The target is an ACT domain-containing protein from Spirochaetales.

Target sequence: MAIRRYADDLRKSDKFNHKGKIDYEISMKTNIYDVNFVRNYQVVNNLALLYDKVKPGKGDFLNLSVGSHEVSLAVSEKFRSEVDELIKNEEILHTKENMVAITISFSGDFLKTPGILYMATRKLAWENINLTEIVSTMNELTFVIEKEDSIKALDVLQSFFDEEI

Starting minibinder: SAEDRIIDALVRFFRNNGLFNVREMVRTFAGYALSEDELERFVADLEDYARRHGLDLFDPDDQRRVVRHLFDLIDEFLRSR

However plausible they look, the structures and binding effects described here are all computed, not measured.

## Mutant 1: A larger ring

In the binder, Arg12 forms a salt bridge with target Glu133, Phe29 rests against target Tyr118 and shares a backbone hydrogen bond with it, and Arg41 has no lasting contact. What does R12N/F29W/R41L do?

Prediction: Computed binding goes down, so the starting design remains the incumbent. No reliable pose emerges. Losing the salt bridge or crowding position 29 could be responsible.

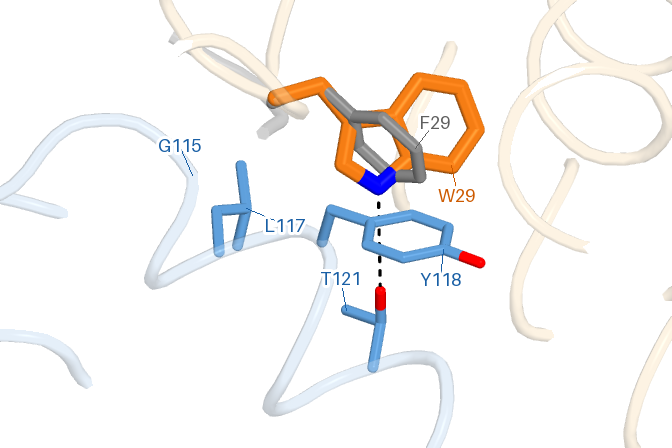
F29W near target Leu117 and Tyr118, with the old side chain gray, the new one orange and target residues blue. In every panel, a dashed line is a polar contact in that particular model; a bond that most other predictions lack is treated as absent in the text.

## Mutant 2: Polarity on helix 4

Binder Ala2 touches target Asn128, while Ile74 and Leu78 on helix 4 both lean on the target's Tyr118. How does A2W/I74E/L78Q fare?

Prediction: Computed binding goes down sharply, and the binder cannot be placed with confidence. A charge at position 74 may suit the tyrosine ring poorly, though the other replacements could contribute.

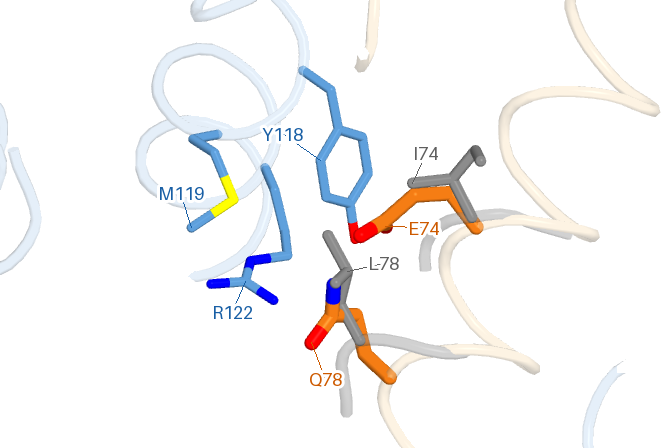
I74E/L78Q laid onto the earlier pose, beside target Tyr118, Met119 and Arg122.

## Mutant 3: Aromatic replacements

Binder Arg5 hydrogen-bonds to target Asn130 and lies near both Glu146 and the like-charged Lys96. Binder Tyr32 touches target His18, Gly115, Ile116 and Ile165; binder Ser80 has no regular partner. What comes of R5W/Y32F/S80Y?

Prediction: Computed binding holds about level, and the incumbent stays. In a shifted pose, Trp5 meets target His94, Asn130 and Leu131, Phe32 meets target Pro114, and Tyr80 hydrogen-bonds to target Arg4. Gains and losses may cancel.

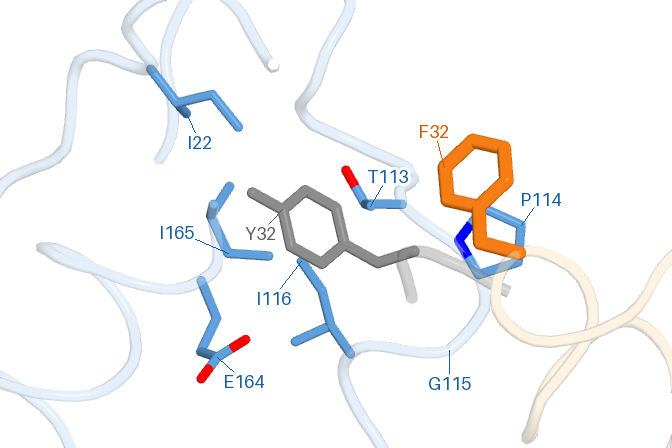
Y32F beside target Pro114, Gly115 and Ile116.

## Mutant 4: Around the edges

Of the binder residues changed in A2R/D37I/L73Y/S80N, only Ala2 consistently touches the target, at Asn128. Do such peripheral replacements matter?

Prediction: They send computed binding down, leaving no dependable pose. Arginine may be too bulky for position 2, which would fit the earlier tryptophan result, but neither was tested alone.

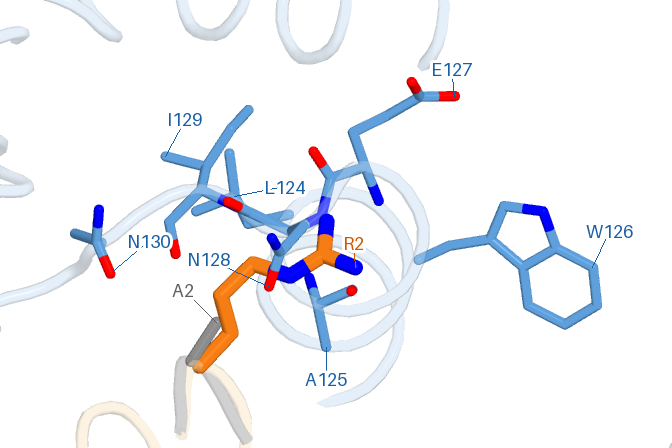
A2R laid onto the earlier pose, near target Asn128 and Ile129.

## Mutant 5: Neighbors of a tyrosine

Binder Phe29 and Ile74 both contact target Tyr118. In the binder's loops, Leu34 grazes target Asn17 and Arg81 has no stable partner. What happens with F29L/L34Y/I74R/R81N?

Prediction: Computed binding goes a long way down, with no trustworthy pose. Charge at position 74 is again a suspect, although the cause is not isolated.

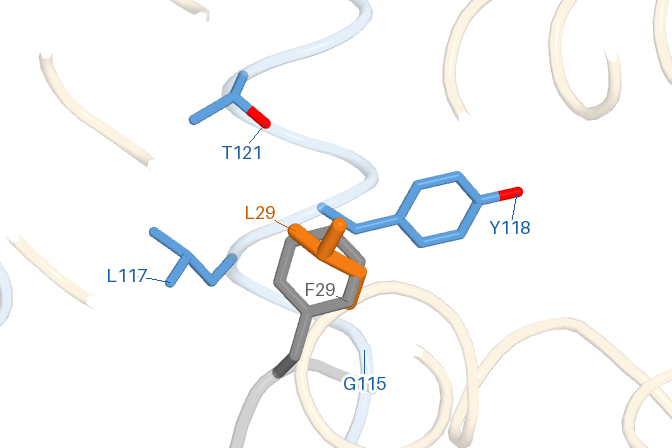
F29L near target Leu117, Tyr118 and Thr121.

## Mutant 6: Across three helices

Binder Ala9 nestles against target Leu131 and Ile134, and binder Phe29 against target Tyr118. Glu38 and Glu40, on binder helix 3, make no sustained contact. Where does A9D/F29A/E38P/E40L lead?

Prediction: Steeply down in computed binding, and the pose is uncertain. Aspartate facing hydrophobic side chains, the loss of a ring and a proline within a helix are all plausible costs.

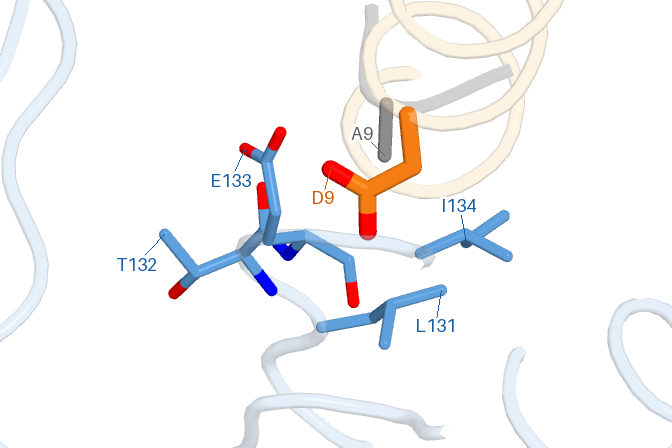
A9D laid onto the earlier pose, by target Leu131 and Ile134.

## Mutant 7: Removing a side chain

Tyr32, on binder helix 2, lies against target His18, Gly115, Ile116 and Ile165. What if Y32G removes its side chain altogether?

Prediction: Computed binding is essentially unchanged, and the replacement is not kept. Gly32 only brushes target Pro114 and Gly115, suggesting that the ring gave little net benefit despite its contacts.

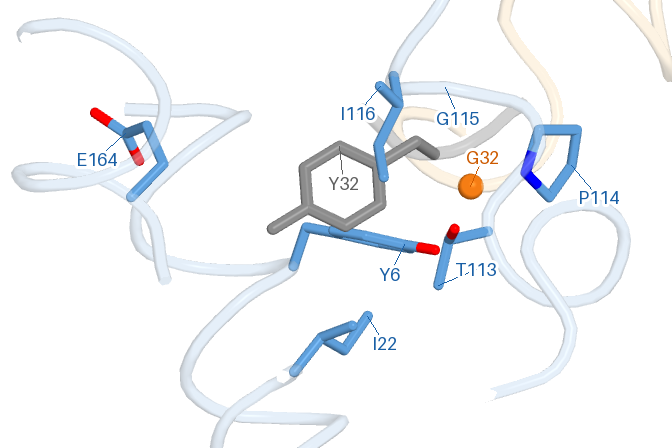
Y32G near target Pro114, Gly115 and Ile116.

## Mutant 8: Moving charges

Binder Arg5 pairs with target Glu146, and binder Ile6 sits among target Thr121, Leu124, Ala125 and Leu131. The binder's Phe29 and Asp75 both engage target Tyr118. What follows from R5N/I6V/F29R/D75Y?

Prediction: Computed binding goes down and the pose moves. Asn5 hydrogen-bonds to target Asn130 but lacks the salt bridge, Val6 loses target Leu124, and Tyr75 meets target Met119 and Arg122. Arg29 leaves target Tyr118, perhaps because this site prefers a hydrophobic partner.

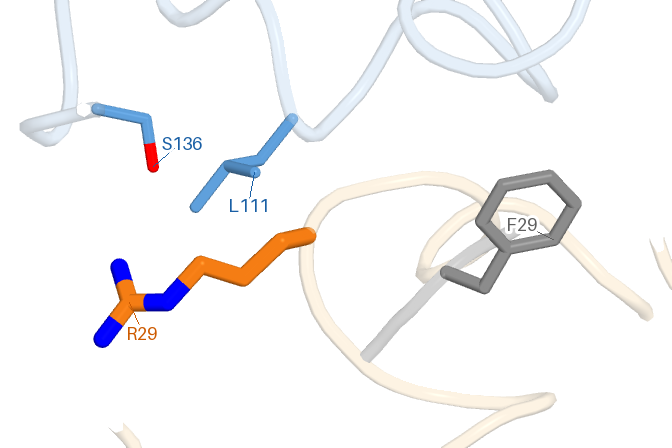
F29R near target Leu111 and Ser136, with the old binder laid onto the new pose.

## Mutant 9: Rings and charges

Binder Phe13 lies on target Leu117, Ile134 and Ser136, and binder Thr28 shares a backbone hydrogen bond with target Gly115. On helix 4, Phe71 skims target Tyr118, Thr121 and Arg122, while Leu78 touches that tyrosine. How does F13Y/T28R/F71W/L78E compare?

Prediction: Computed binding goes up greatly, making this the new incumbent. Tyr13 keeps its packing and adds a hydrogen bond to target Ser136. Arg28 reaches target Leu111, and Trp71 settles onto target Thr121, Arg122 and Ala125. Glu78 forms a salt bridge with that arginine and hydrogen-bonds to target Tyr118, as binder Asp75 previously did. Fuller packing and matched polar groups probably help, but no single replacement can claim the gain.

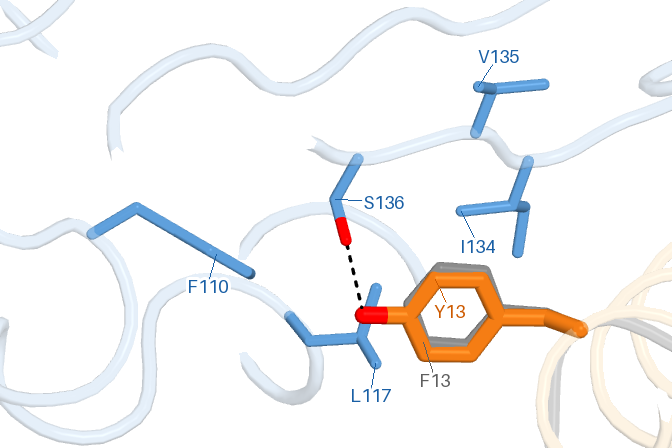
F13Y with target Leu117, Ile134 and Ser136.

## Mutant 10: Tyrosines on helix 4

Binder Trp71 now covers target Thr121, Arg122 and Ala125. The binder's Ala30 and Ile74 touch target Tyr118, and its Phe20 just reaches target Ser68. What about F20L/A30V/W71Y/I74Y?

Prediction: Down goes computed binding. Tyr74 still meets target Tyr118, but Tyr71 and Val30 make only glancing contacts, and Leu20 none that persist. The smaller ring at 71 may cover the target helix less well.

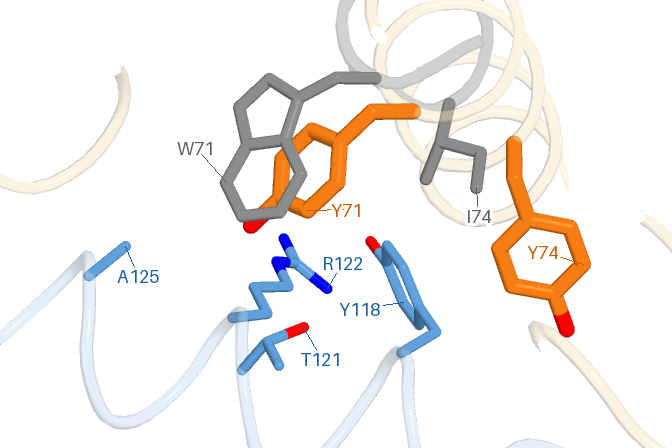
W71Y/I74Y beside target Tyr118, Thr121, Arg122 and Ala125.

## Mutant 11: Along helix 1

The binder's Ala2 and Arg5 meet target Asn128 and Asn130, respectively. Its Ile6 lies by target Leu124 and Leu131, and its Leu10 on target Leu117 and Ile134. What does A2N/R5Y/I6M/L10F bring?

Prediction: Computed binding goes down heavily, without a credible pose to inspect. Longer or bulkier side chains may keep helix 1 from seating closely.

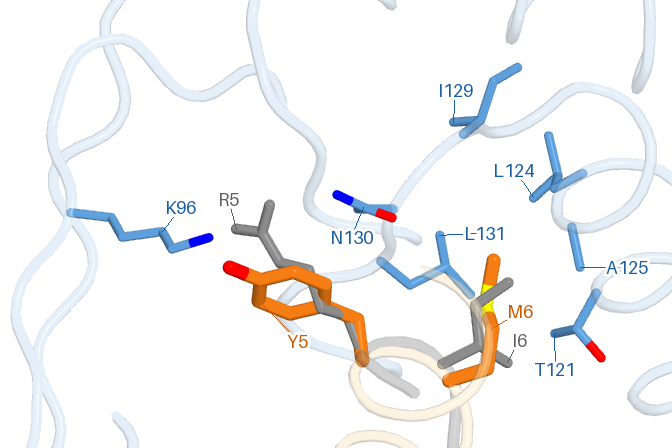
R5Y/I6M near target Lys96, Leu124, Asn130 and Leu131.

## Mutant 12: Histidine and valines

Binder Asn16 touches target Ser65, while binder Phe58 has no steady partner. On helix 4, Ile74 contacts target Tyr118 and Asp75 pairs with target Arg122. Which way does N16H/F58R/I74V/D75V go?

Prediction: Computed binding goes up, and all four replacements join the incumbent. His16 retains target Ser65 and adds packing and a hydrogen bond with Glu70. Val74 and Val75 rest on target Tyr118 and Arg122, respectively; Arg58 stays unengaged. The histidine may help, and the salt bridge from position 75 appears dispensable here.

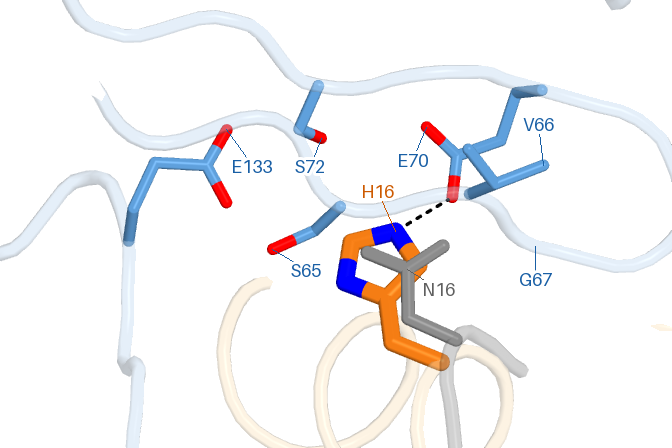
N16H with target Ser65, Glu70 and Ser72.

## Mutant 13: Glycine revisited

In the current incumbent, Tyr32 lies against target Leu111, Lys112 and Pro114. What does Y32G do in this setting?

Prediction: This time computed binding goes up, and Gly32 is carried forward. It scarcely touches target Pro114 and Gly115, but neighboring binder Gly31 gains a backbone hydrogen bond to Gly115. Binder Val75 loses contact with target Arg122. Removing the ring may let the backbones meet, a benefit that seems to depend on the surrounding design.

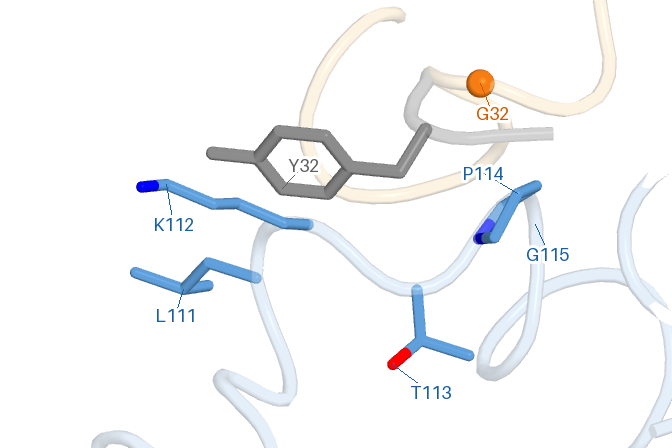
Y32G beside target Leu111, Lys112, Pro114 and Gly115.

## Mutant 14: Shorter here, longer there

Binder Arg5 still sits near target Lys96, Asn130 and Glu146. Binder Ala33 grazes target Leu10, Pro114 and Gly115, and binder Asn21 has no lasting contact. How does R5S/N21T/A33L turn out?

Prediction: Computed binding goes up, and this mutant becomes the incumbent. Ser5 touches target Asn130 and hydrogen-bonds to the backbone of Leu131, Leu33 reaches target Tyr118, and Thr21 remains unengaged. These contacts, plus relief from repulsion by target Lys96, may outweigh the lost salt bridge to Glu146.

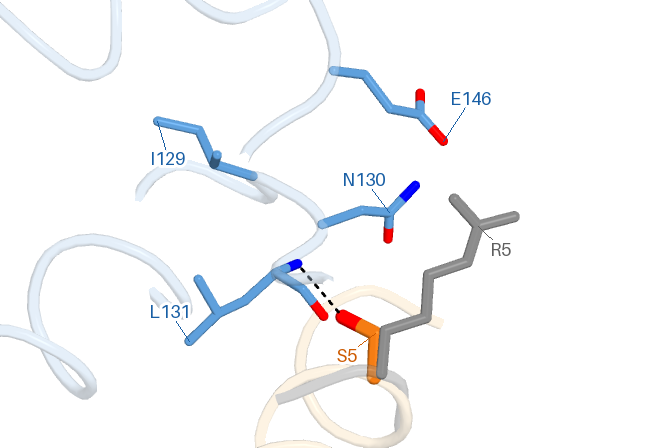
R5S near target Asn130, Leu131 and Glu146.

## Mutant 15: Trading polar contacts

Binder Tyr13 and Arg15 hydrogen-bond to target Ser136 and Ser68, respectively, while binder Arg79 sits near the like-charged target Arg122. What is the effect of Y13L/R15Y/R79D?

Prediction: Computed binding goes down, even though Asp79 gains a salt bridge to target Arg122. Leu13 loses target Leu117 and the Ser136 bond, Tyr15 lies on target Gly67 and Ser68 without a hydrogen bond, and binder His16 loses target Glu70. Together these losses probably exceed the gain.

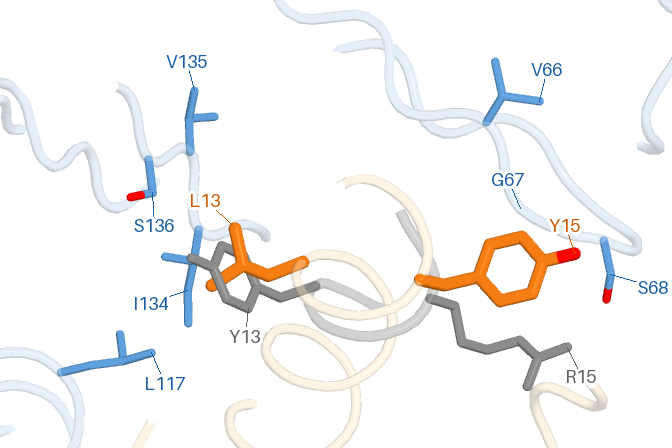
Y13L/R15Y with target Ser68, Leu117, Ile134 and Ser136.

## Mutant 16: Threonine at position 6

Binder Ile6 is surrounded by target Thr121, Leu124, Ala125 and Leu131. What happens when I6T makes it smaller and more polar?

Prediction: Computed binding hardly moves, and the incumbent keeps Ile6. Thr6 retains only target Thr121, so the contacts do not explain this tolerance.

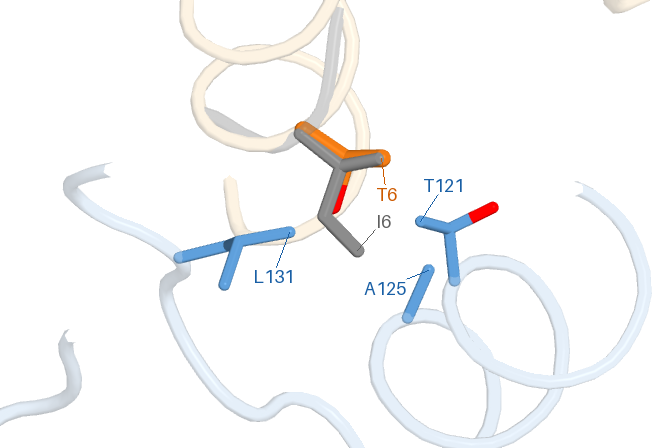
I6T by target Thr121, Ala125 and Leu131, with the old binder laid onto the new pose.

## Mutant 17: Trimming side chains

Binder Ile6 lies by target Thr121, Leu124, Ala125 and Leu131, and binder Phe29 on target Leu117 and Tyr118. The binder's Tyr49 lacks a regular partner, and its Arg79 is near target Arg122. What does I6T/F29L/Y49F/R79A change?

Prediction: Computed binding stays about even, so the incumbent stands. Thr6 makes only faint contact, and Phe49 and Ala79 none that lasts. Leu29 preserves both the packing and the backbone hydrogen bond to target Tyr118, suggesting that an aromatic ring is optional here.

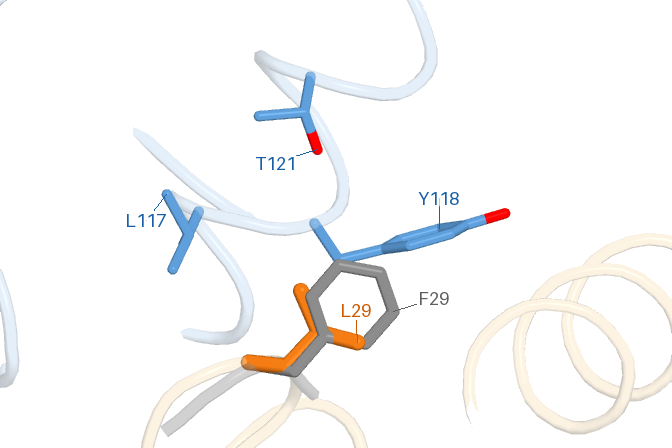
F29L against target Leu117, Tyr118 and Thr121.

## What the target wants

The best design overall is mutant 14, with a confidently modelled interface and computed binding far above the start. It accumulates R5S/F13Y/N16H/N21T/T28R/Y32G/A33L/F58R/F71W/I74V/D75V/L78E.

Final sequence: SAEDSIIDALVRYFRHNGLFTVREMVRRFAGGLLSEDELERFVADLEDYARRHGLDLRDPDDQRRVVRHLWDLVVEFERSR

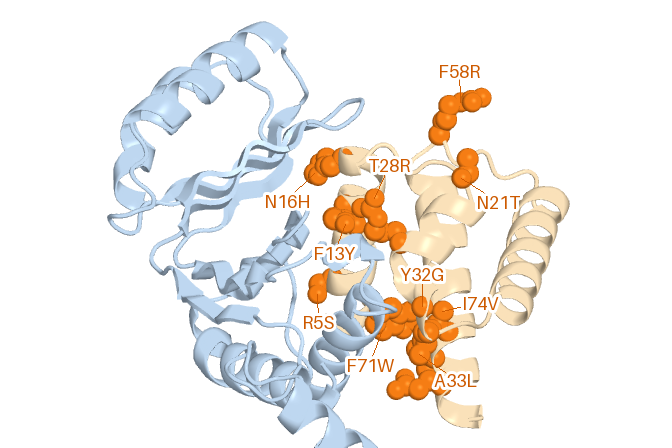
The final complex, with the target pale blue, the binder pale orange and side chains that differ from the start as orange spheres.

On binder helix 1, the predictions favor small residues at 2, 5 and 9, with Ala9 and Leu10 covering the hydrophobic patch of target Leu117, Leu131 and Ile134. Polar partners complete this face: binder Arg12 for target Glu133, Tyr13 for Ser136, Arg15 for Ser68 and His16 for Glu70.

Around target Tyr118, they favor hydrophobic binder side chains at 29, 33 and 74. They also favor a broad tryptophan at 71 against the same target helix, and a glutamate at 78 that reaches both target Tyr118 and Arg122. Glycine at binder position 32 helps in the later design, and position 6 tolerates threonine.

Most replacements came in groups, so the warnings are tentative. The predictions lean against bulk at binder positions 2 and 10, charge at 9, 29 or 74, and smaller side chains at 13 or 71.